Cas2 is a CRISPR-associated endoribonuclease, and the target here was a Cas2 sequence from Euryarchaeota. The site was a largely helical surface of charged, polar and aromatic residues, bordered by loops. The binder was a nanobody, numbered sequentially along its chain. All structures and outcomes below came from a structural model, and remain plausible but untested predictions.

Target sequence: MPSKFVLIAYDITDNSLRNRLVDVLFYFNLQRVQYSVFLGYISETHLNHMVEQIYDDFEHEDVKILIVEICKGCFKNIRSINYDIPKEERKHLVV

Starting nanobody, the first baseline: DVQLVESGGGLVQPGGSLRLSCAASESSYSRGLMAWYRQGPGEQRELVAVIFSNGKTDYADSVKGRFTISRDNAKNMVYLLMSNLRPEDTAVYYCNRGAQEPWGQGTQVTVSS

Modelled complex:
Amino acid sequence: MPSKFVLIAYDITDNSLRNRLVDVLFYFNLQRVQYSVFLGYISETHLNHMVEQIYDDFEHEDVKILIVEICKGCFKNIRSINYDIPKEERKHLVV
Amino acid sequence: DVQLVESGGGLVQPGGSLRLSCAASESSYSRGLMAWYRQGPGEQRELVAVIFSNGKTDYADSVKGRFTISRDNAKNMVYLLMSNLRPEDTAVYYCNRGAQEPWGQGTQVTVSS
């Protein structure tokens, strides 16, 4: 199954709300690369589930969440300084 | 930080049932996502079931229809009811907030004649 590469950034000051989002992002096997930034590979099916869960949890909360899907062609142009960007899809079991 | 303690494992015959429990510490209990994972002999840890903050659940294909995840927010407990157990369900079972360190000690489930 083809995977997508996604980046998720957020600005959430409430510890309880932030931890709720963080738990979802780790559950979907994304990698935390900065305090408020996650990225990683995810199938389209799991991406849709993750986005639905984030909306269900947060659409009425006073938080800011950015979800960016990075196309295959655009991924090759990512530049990083002092980061190890995942180069290969990791195996994980997410239902 | 949440401290999670797994219990309820044991030795059971194929076709049997067990209920696992996950107790969360009072100071750190999250009403958010909770999941069960398992690790069999020589295997990688794998997801078994998840319950989200809104009560939605999901399951690995290998356990659908046999396992049920549930929670009791008043008691800070999460459960895994395992039915119709098979030898391939033999594993150490862990609860976790979403595959985050640290992991607990787990509880051993052994399914054998």
């Amino acid at each position: 199954m083809p995977s997508k590469f996604v980046l998720i950034a957020y600005d959430i000051t409430d510890n309880s709300l932030r931890n709720r989002l963080v738990d979802v992002l780790f559950y979907f096997n994304l990698q935390r690369v900065q305090y408020s930034v996650f990225l990683g590979y995810i199938s389209e099916t799991h991406l849709n589930h993750m986005v639905e869960q984030i909306y269900d949890d947060f659409e009425h909360e006073d938080v800011k969440i950015l979800i960016v899907e990075i196309c295959k062609g655009c991924f090759k142009n990512i530049r990083s300084i002092n980061y190890d960007i995942p180069k290969e899809e990791r195996k994980h079991l997410v239902v | 930080d949440v401290q999670l303690v797994e219990s309820g494992g044991g030795l059971v015959q194929p076709g049997g049932s067990l209920r696992l429990s996950c107790a969360a510490s009072e100071s750190s209990y999250s009403r958010g996502l909770m999941a069960w994972y398992r690790q069999g002999p020589g295997e990688q840890r794998e997801l078994v079931a998840v319950i989200f903050s809104n009560g939605k659940t999901d399951y690995a294909d290998s356990v659908k229809g046999r396992f049920t995840i549930s929670r009791d927010n008043a008691k800070n407990m999460v459960y895994l009811l395992m039915s119709n157990l098979r030898p391939e369900d033999t594993a150490v079972y862990y609860c976790n907030r979403g595959a985050q360190e640290p992991w607990g000690q787990g509880t051993q489930v052994t399914v054998s004649s």

## Mutant 1: F52→Q/S53→L/R97→H

In the binder's CDR2, F52 lay against target Y27 and Q53, and S53 hydrogen-bonded to target D57. In CDR3, R97 formed a salt bridge with target D23. Replacing all three was predicted to destabilize the complex greatly, and the baseline was kept. No reliable binding mode emerged. An aromatic ring, a hydroxyl and a positive charge had gone together, so none could be singled out.

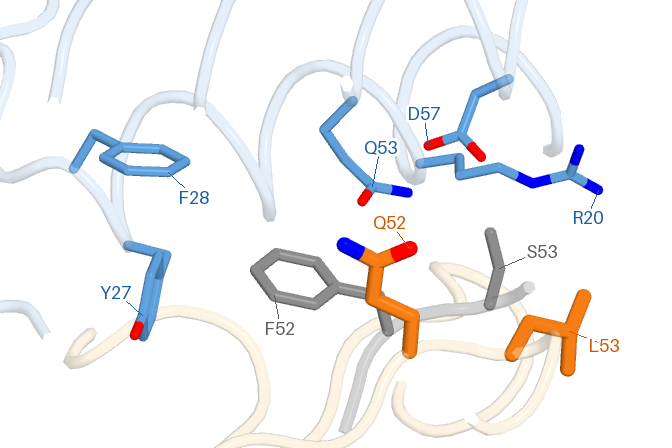
F52→Q and S53→L laid onto the baseline pose near target R20, Y27, F28, Q53 and D57, with old side chains gray, new ones orange and target residues blue. Throughout, dashed lines are the polar contacts of just the one model drawn; the text goes by what most predictions agree on, which may be fewer bonds.

## Mutant 2: A99→N

Binder A99, in CDR3, had no persistent target contact. Asparagine there was predicted to stabilize the complex, and this mutant became the baseline. N99 only grazed target F26, N29 and L93. Its longer, polar side chain may have suited this edge of the site, where later models showed it hydrogen-bonding to N29.

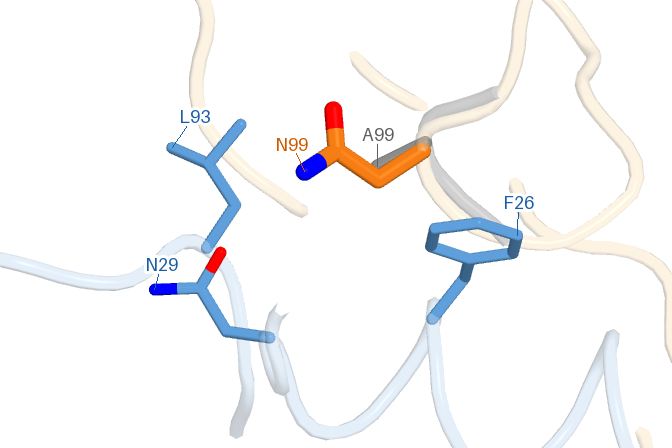
A99→N beside target F26, N29 and L93.

## Mutant 3: G32→R/M34→V/Y59→F

Binder G32 and M34, in CDR1, made no steady contact, while Y59 in CDR2 brushed target V95. The model predicted a more stable complex, and all three replacements were carried forward. R32 lay along target N19 and formed a salt bridge with D23, as binder R97 lost its own. Binder A35 also met target Y27. V34 and F59 had no steady contacts, making the arginine a plausible contributor, though this mutant did not isolate it.

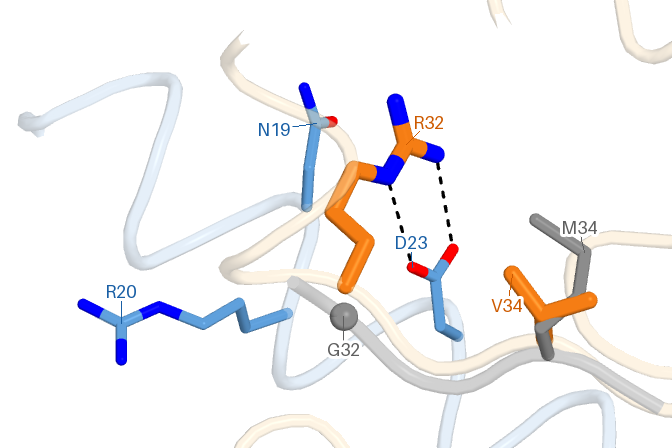
G32→R and M34→V, with target N19, R20 and D23.

## Mutant 4: F52→L

The ring of binder F52 now rested against target Y27, F28 and Q53. A large destabilization was predicted for leucine, which was not retained. L52 kept only Q53, and new contacts from binder S53 and N54 to that glutamine did not compensate. Leucine is also hydrophobic, so the broad, flat shape of phenylalanine probably mattered beside the target's aromatic rings.

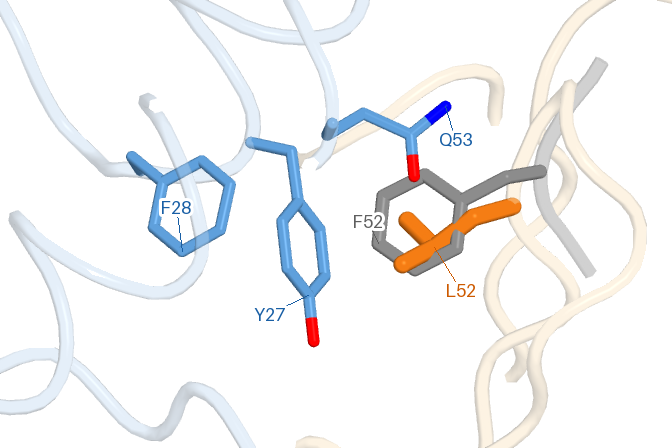
F52→L near target Y27, F28 and Q53.

## Mutant 5: L33→W

Binder L33, in CDR1, sat against target D23, V24 and Y27. Tryptophan was predicted to destabilize the complex severely and was discarded. The model could not place the nanobody with confidence. The bulky indole probably did not fit a space that leucine already filled.

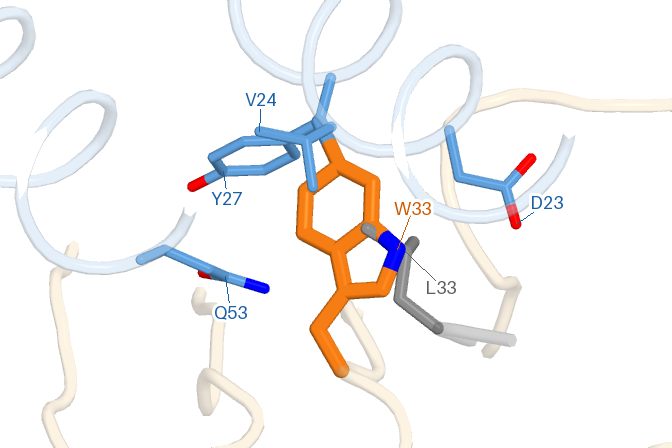
L33→W among target D23, V24, Y27 and Q53.

## Mutant 6: L33→P/N54→L/R97→L

Besides the contacts of L33 with target D23, V24 and Y27, this mutant involved the hydrogen bond from binder N54 to target Q53 and the contact of binder R97 with D23. The predicted complex was far less stable, so the baseline stood. No dependable arrangement was found. Proline may have distorted CDR1, and leucines cannot form side-chain hydrogen bonds, but these effects were inseparable.

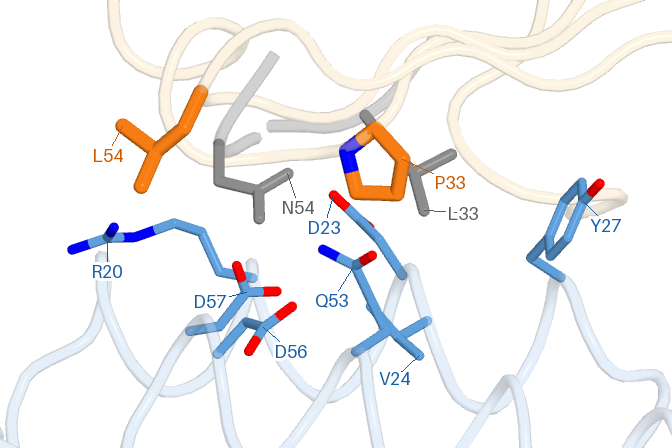
L33→P and N54→L laid onto the baseline pose near target D23, V24, Y27 and Q53.

## Mutant 7: F52→L/D58→T

Binder F52 contacted target Y27, F28 and Q53, whereas D58, also in CDR2, had no lasting partner. Together the replacements were predicted to be strongly destabilizing, and neither was kept. T58 reached target V95 and binder S53 hydrogen-bonded to Q53, but L52 again lost both aromatic neighbours. These peripheral gains evidently could not make up for the ring.

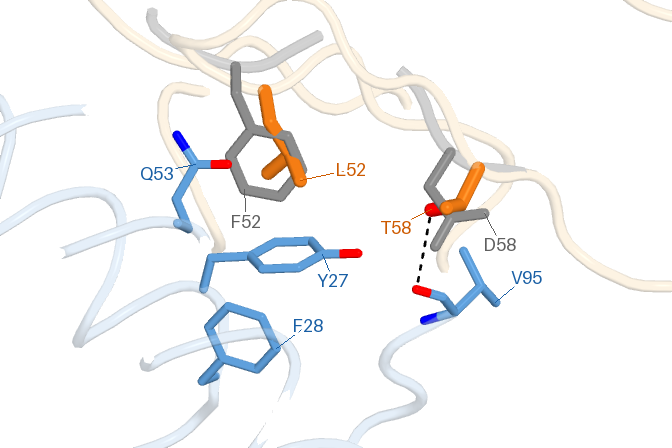
F52→L and D58→T, with target Y27, F28, Q53 and V95.

## Mutant 8: F59→N

Binder F59 had no steady contact with the target. Asparagine left the predicted stability essentially unchanged, and the baseline remained. N59 brushed target V95, while binder R97 lost touch with D23. Tolerance of such different side chains suggested that position 59 contributed little.

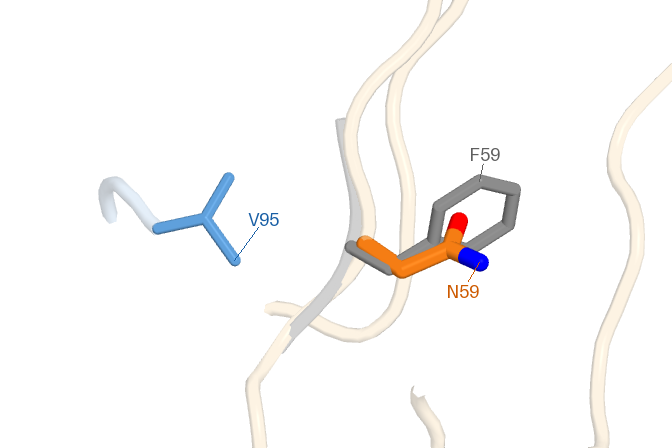
F59→N near target V95.

## Mutant 9: Y29→D/R97→N

Binder Y29, in CDR1, made no regular contact, and R97 leaned on target D23. This pair was predicted to stabilize the complex and formed the new baseline. D29 made a salt bridge with target R20, N97 only skimmed D23, and binder S53 lost its hydrogen bond to D57 and most of its contact with R20. The new charge pair may have helped, and R32 may have made a second arginine near D23 redundant, but neither replacement was tested alone.

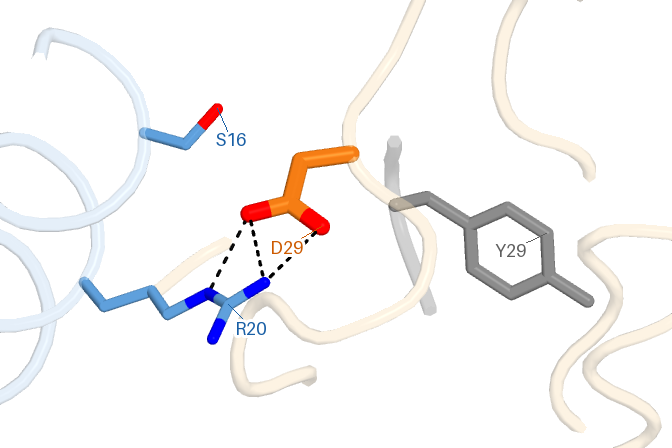
Y29→D beside target S16 and R20.

## Mutant 10: S53→D/N99→A

Binder S53 lightly touched target R20 and D57, and N99 hydrogen-bonded to target N29. Stability was predicted to fall, and the mutant was set aside. D53 formed a salt bridge with R20 but lay close to the like-charged D57. Binder D29 lost R20 and hydrogen-bonded to target S16 instead, while A99 merely grazed F26. One salt bridge had thus been traded for another, probably at the cost of repulsion and the bond to N29.

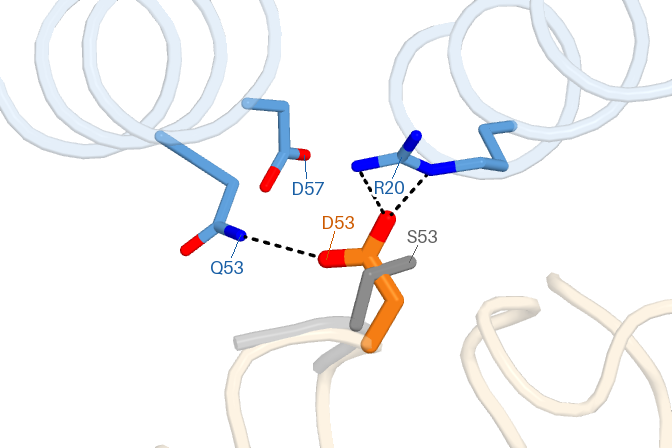
S53→D near target R20, Q53 and D57.

## Mutant 11: R32→G

Binder R32 lay along target N19 and paired with D23. Restoring glycine was predicted to destabilize the complex greatly, so arginine stayed. G32 only brushed target R20, and binder R31 lost its contact there, although S53 regained its bond to D57. This single replacement isolated the value of R32, which probably supplied both charge complementarity and support for CDR1.

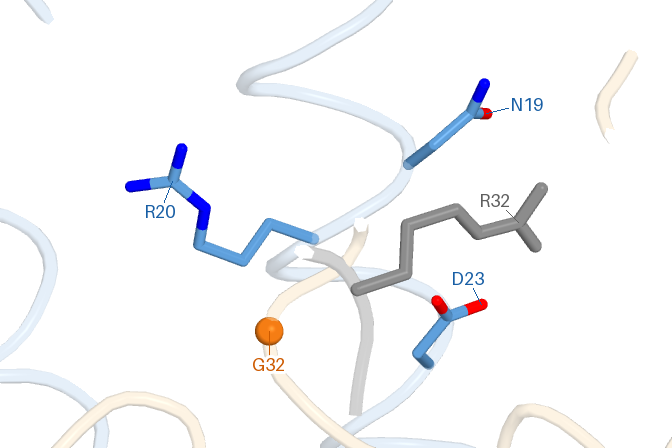
R32→G, with target N19, R20 and D23.

## Mutant 12: L33→I/V50→T/F52→L

Binder L33 touched target D23 and V24, V50 in CDR2 touched Y27, and F52 touched Y27 and Q53. These conservative replacements were predicted to cause a large loss of stability and were not adopted. All those contacts persisted, I33 reached Y27, and T50 hydrogen-bonded to it. Binder D29 and S53 also gained hydrogen bonds. The contacts did not explain the result, although F52→L had already been costly alone.

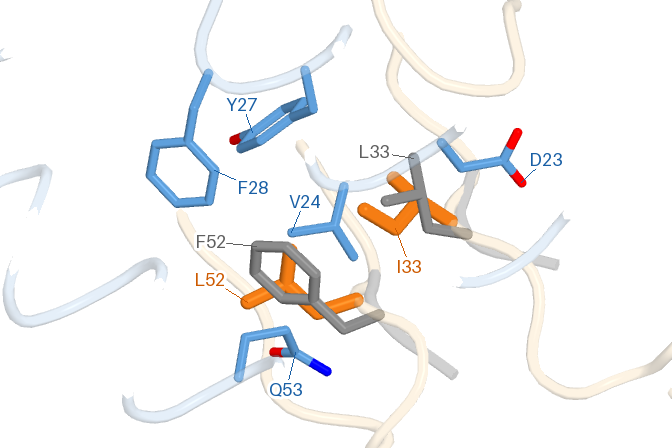
L33→I and F52→L among target D23, V24, Y27, F28 and Q53.

## Mutant 13: R32→Y/N54→R

Binder R32 engaged target N19 and D23, and N54 hydrogen-bonded to target Q53. The model predicted destabilization, leaving the baseline in place. Y32 scarcely reached D23, and R54 lay against target D56 without forming a salt bridge. Losing either original polar interaction could have outweighed the new contacts of binder L33 with Y27 and S53 with R20.

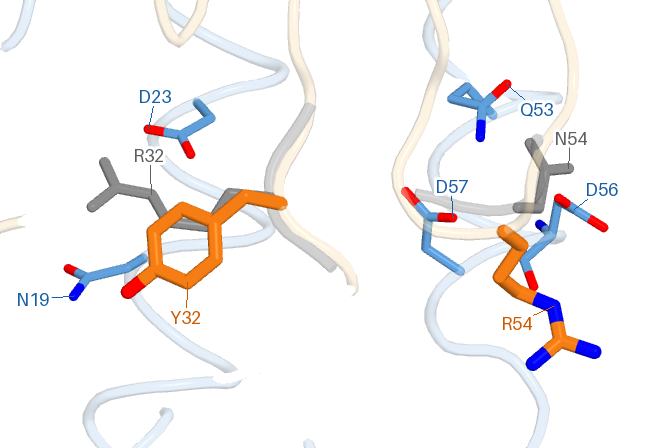
R32→Y and N54→R, with target N19, D23, Q53, D56 and D57.

## Mutant 14: R32→N

Here R32, with its contact to target N19 and salt bridge to D23, was replaced alone. Asparagine was predicted to destabilize the complex, though less than glycine had, and was not kept. N32 touched target R20 and hydrogen-bonded to D23, while binder L33 and N97 settled against Y27 and D23, respectively. A neutral hydrogen bond appeared to be only a partial substitute for the charge pair.

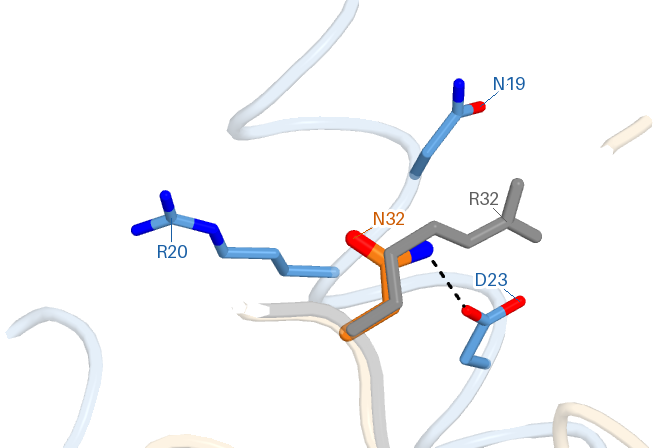
R32→N beside target N19, R20 and D23.

## Mutant 15: G98→F

The backbone of binder G98, in CDR3, hydrogen-bonded to that of target Y27. With phenylalanine, the complex was predicted to be far less stable, and glycine was retained. F98 contacted target F26 and Y27, but the backbone bond disappeared. Binder A35, N99 and Q100 also lost Y27, N29 and F26, respectively, although S53 bonded to D57. The ring probably pushed CDR3 out of its close fit.

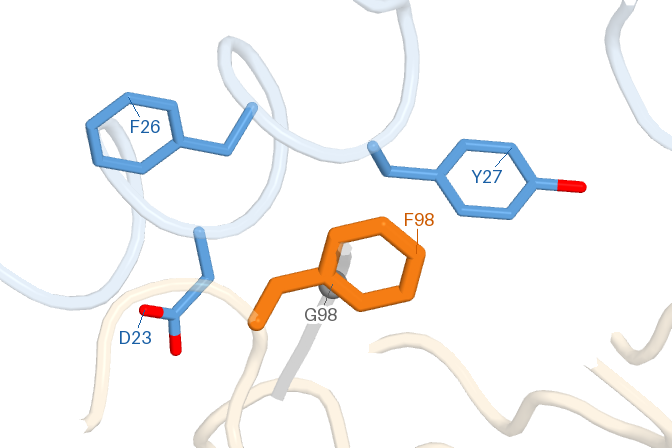
G98→F near target D23, F26 and Y27.

## Mutant 16: R32→G/S53→D/G98→A

In the baseline, R32 engaged target N19 and D23, S53 brushed R20 and D57, and G98 bonded to the backbone of Y27. Severe destabilization was predicted, and the baseline was unchanged. The nanobody had no well-defined placement. Because R32→G was very costly alone, this mutant could not show whether position 98 tolerated alanine.

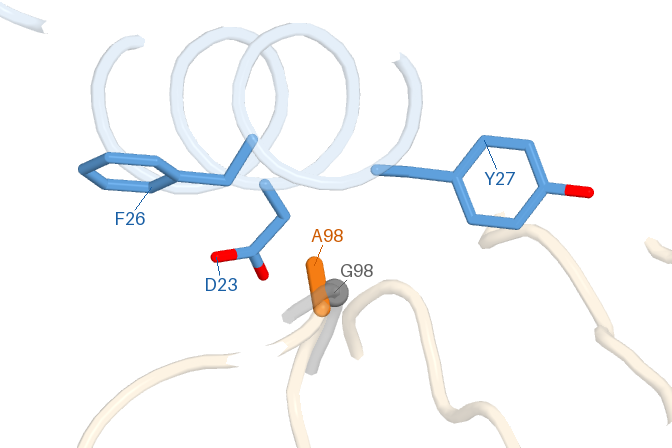
G98→A near target D23, F26 and Y27.

## Mutant 17: R32→F/F52→A/S53→T

Binder R32 contacted target N19 and D23, F52 met Y27 and Q53, and S53 lay lightly against R20 and D57. The combination was predicted to destabilize the complex greatly and was dropped. The model again found no convincing docking. Removing both the charge at 32 and the ring at 52 was the likely cause, leaving the effect of threonine unknown.

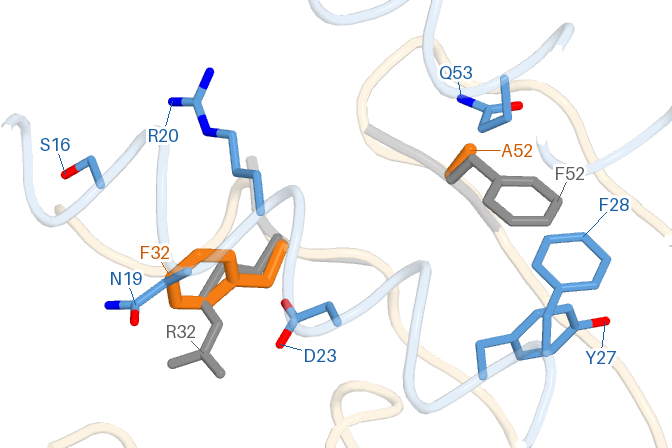
R32→F and F52→A laid onto the baseline pose near target N19, R20, D23, Y27, F28 and Q53.

## The final design

Mutant 9 was the best design overall, carrying Y29→D/G32→R/M34→V/Y59→F/R97→N/A99→N relative to the start. Its interface was modelled with confidence, and its complex was predicted to be far more stable than the original.

Final sequence: DVQLVESGGGLVQPGGSLRLSCAASESSDSRRLVAWYRQGPGEQRELVAVIFSNGKTDFADSVKGRFTISRDNAKNMVYLLMSNLRPEDTAVYYCNNGNQEPWGQGTQVTVSS

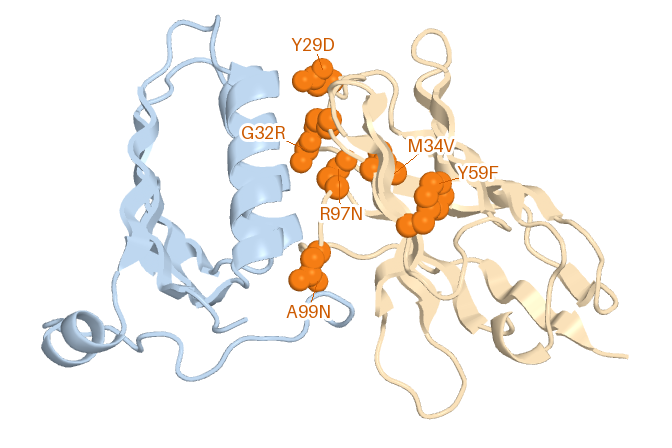
The final complex, with the target pale blue, the binder pale orange and side chains that differ from the start as orange spheres.

The predictions favored a closely fitted hydrophobic core around target V24 and Y27, made from binder L33, A35, V50, F52 and framework L47. Position 52 preferred its aromatic ring, and position 33 leucine over tryptophan. Glycine at 98 allowed CDR3 to bond to the target backbone.

Around this core, the predictions favored complementary polar groups: above all arginine at 32 for target D23, then asparagine at 99 near target N29 and, less certainly, aspartate at 29 for target R20. Binder N54, K56 and Q100 supplied polar contacts to target Q53, E52 and D23, though none was tested alone. The changes to avoid were bulk at 33 or 98, loss of the ring at 52, loss of the charge at 32 and, tentatively, an acid at 53 beside target D57.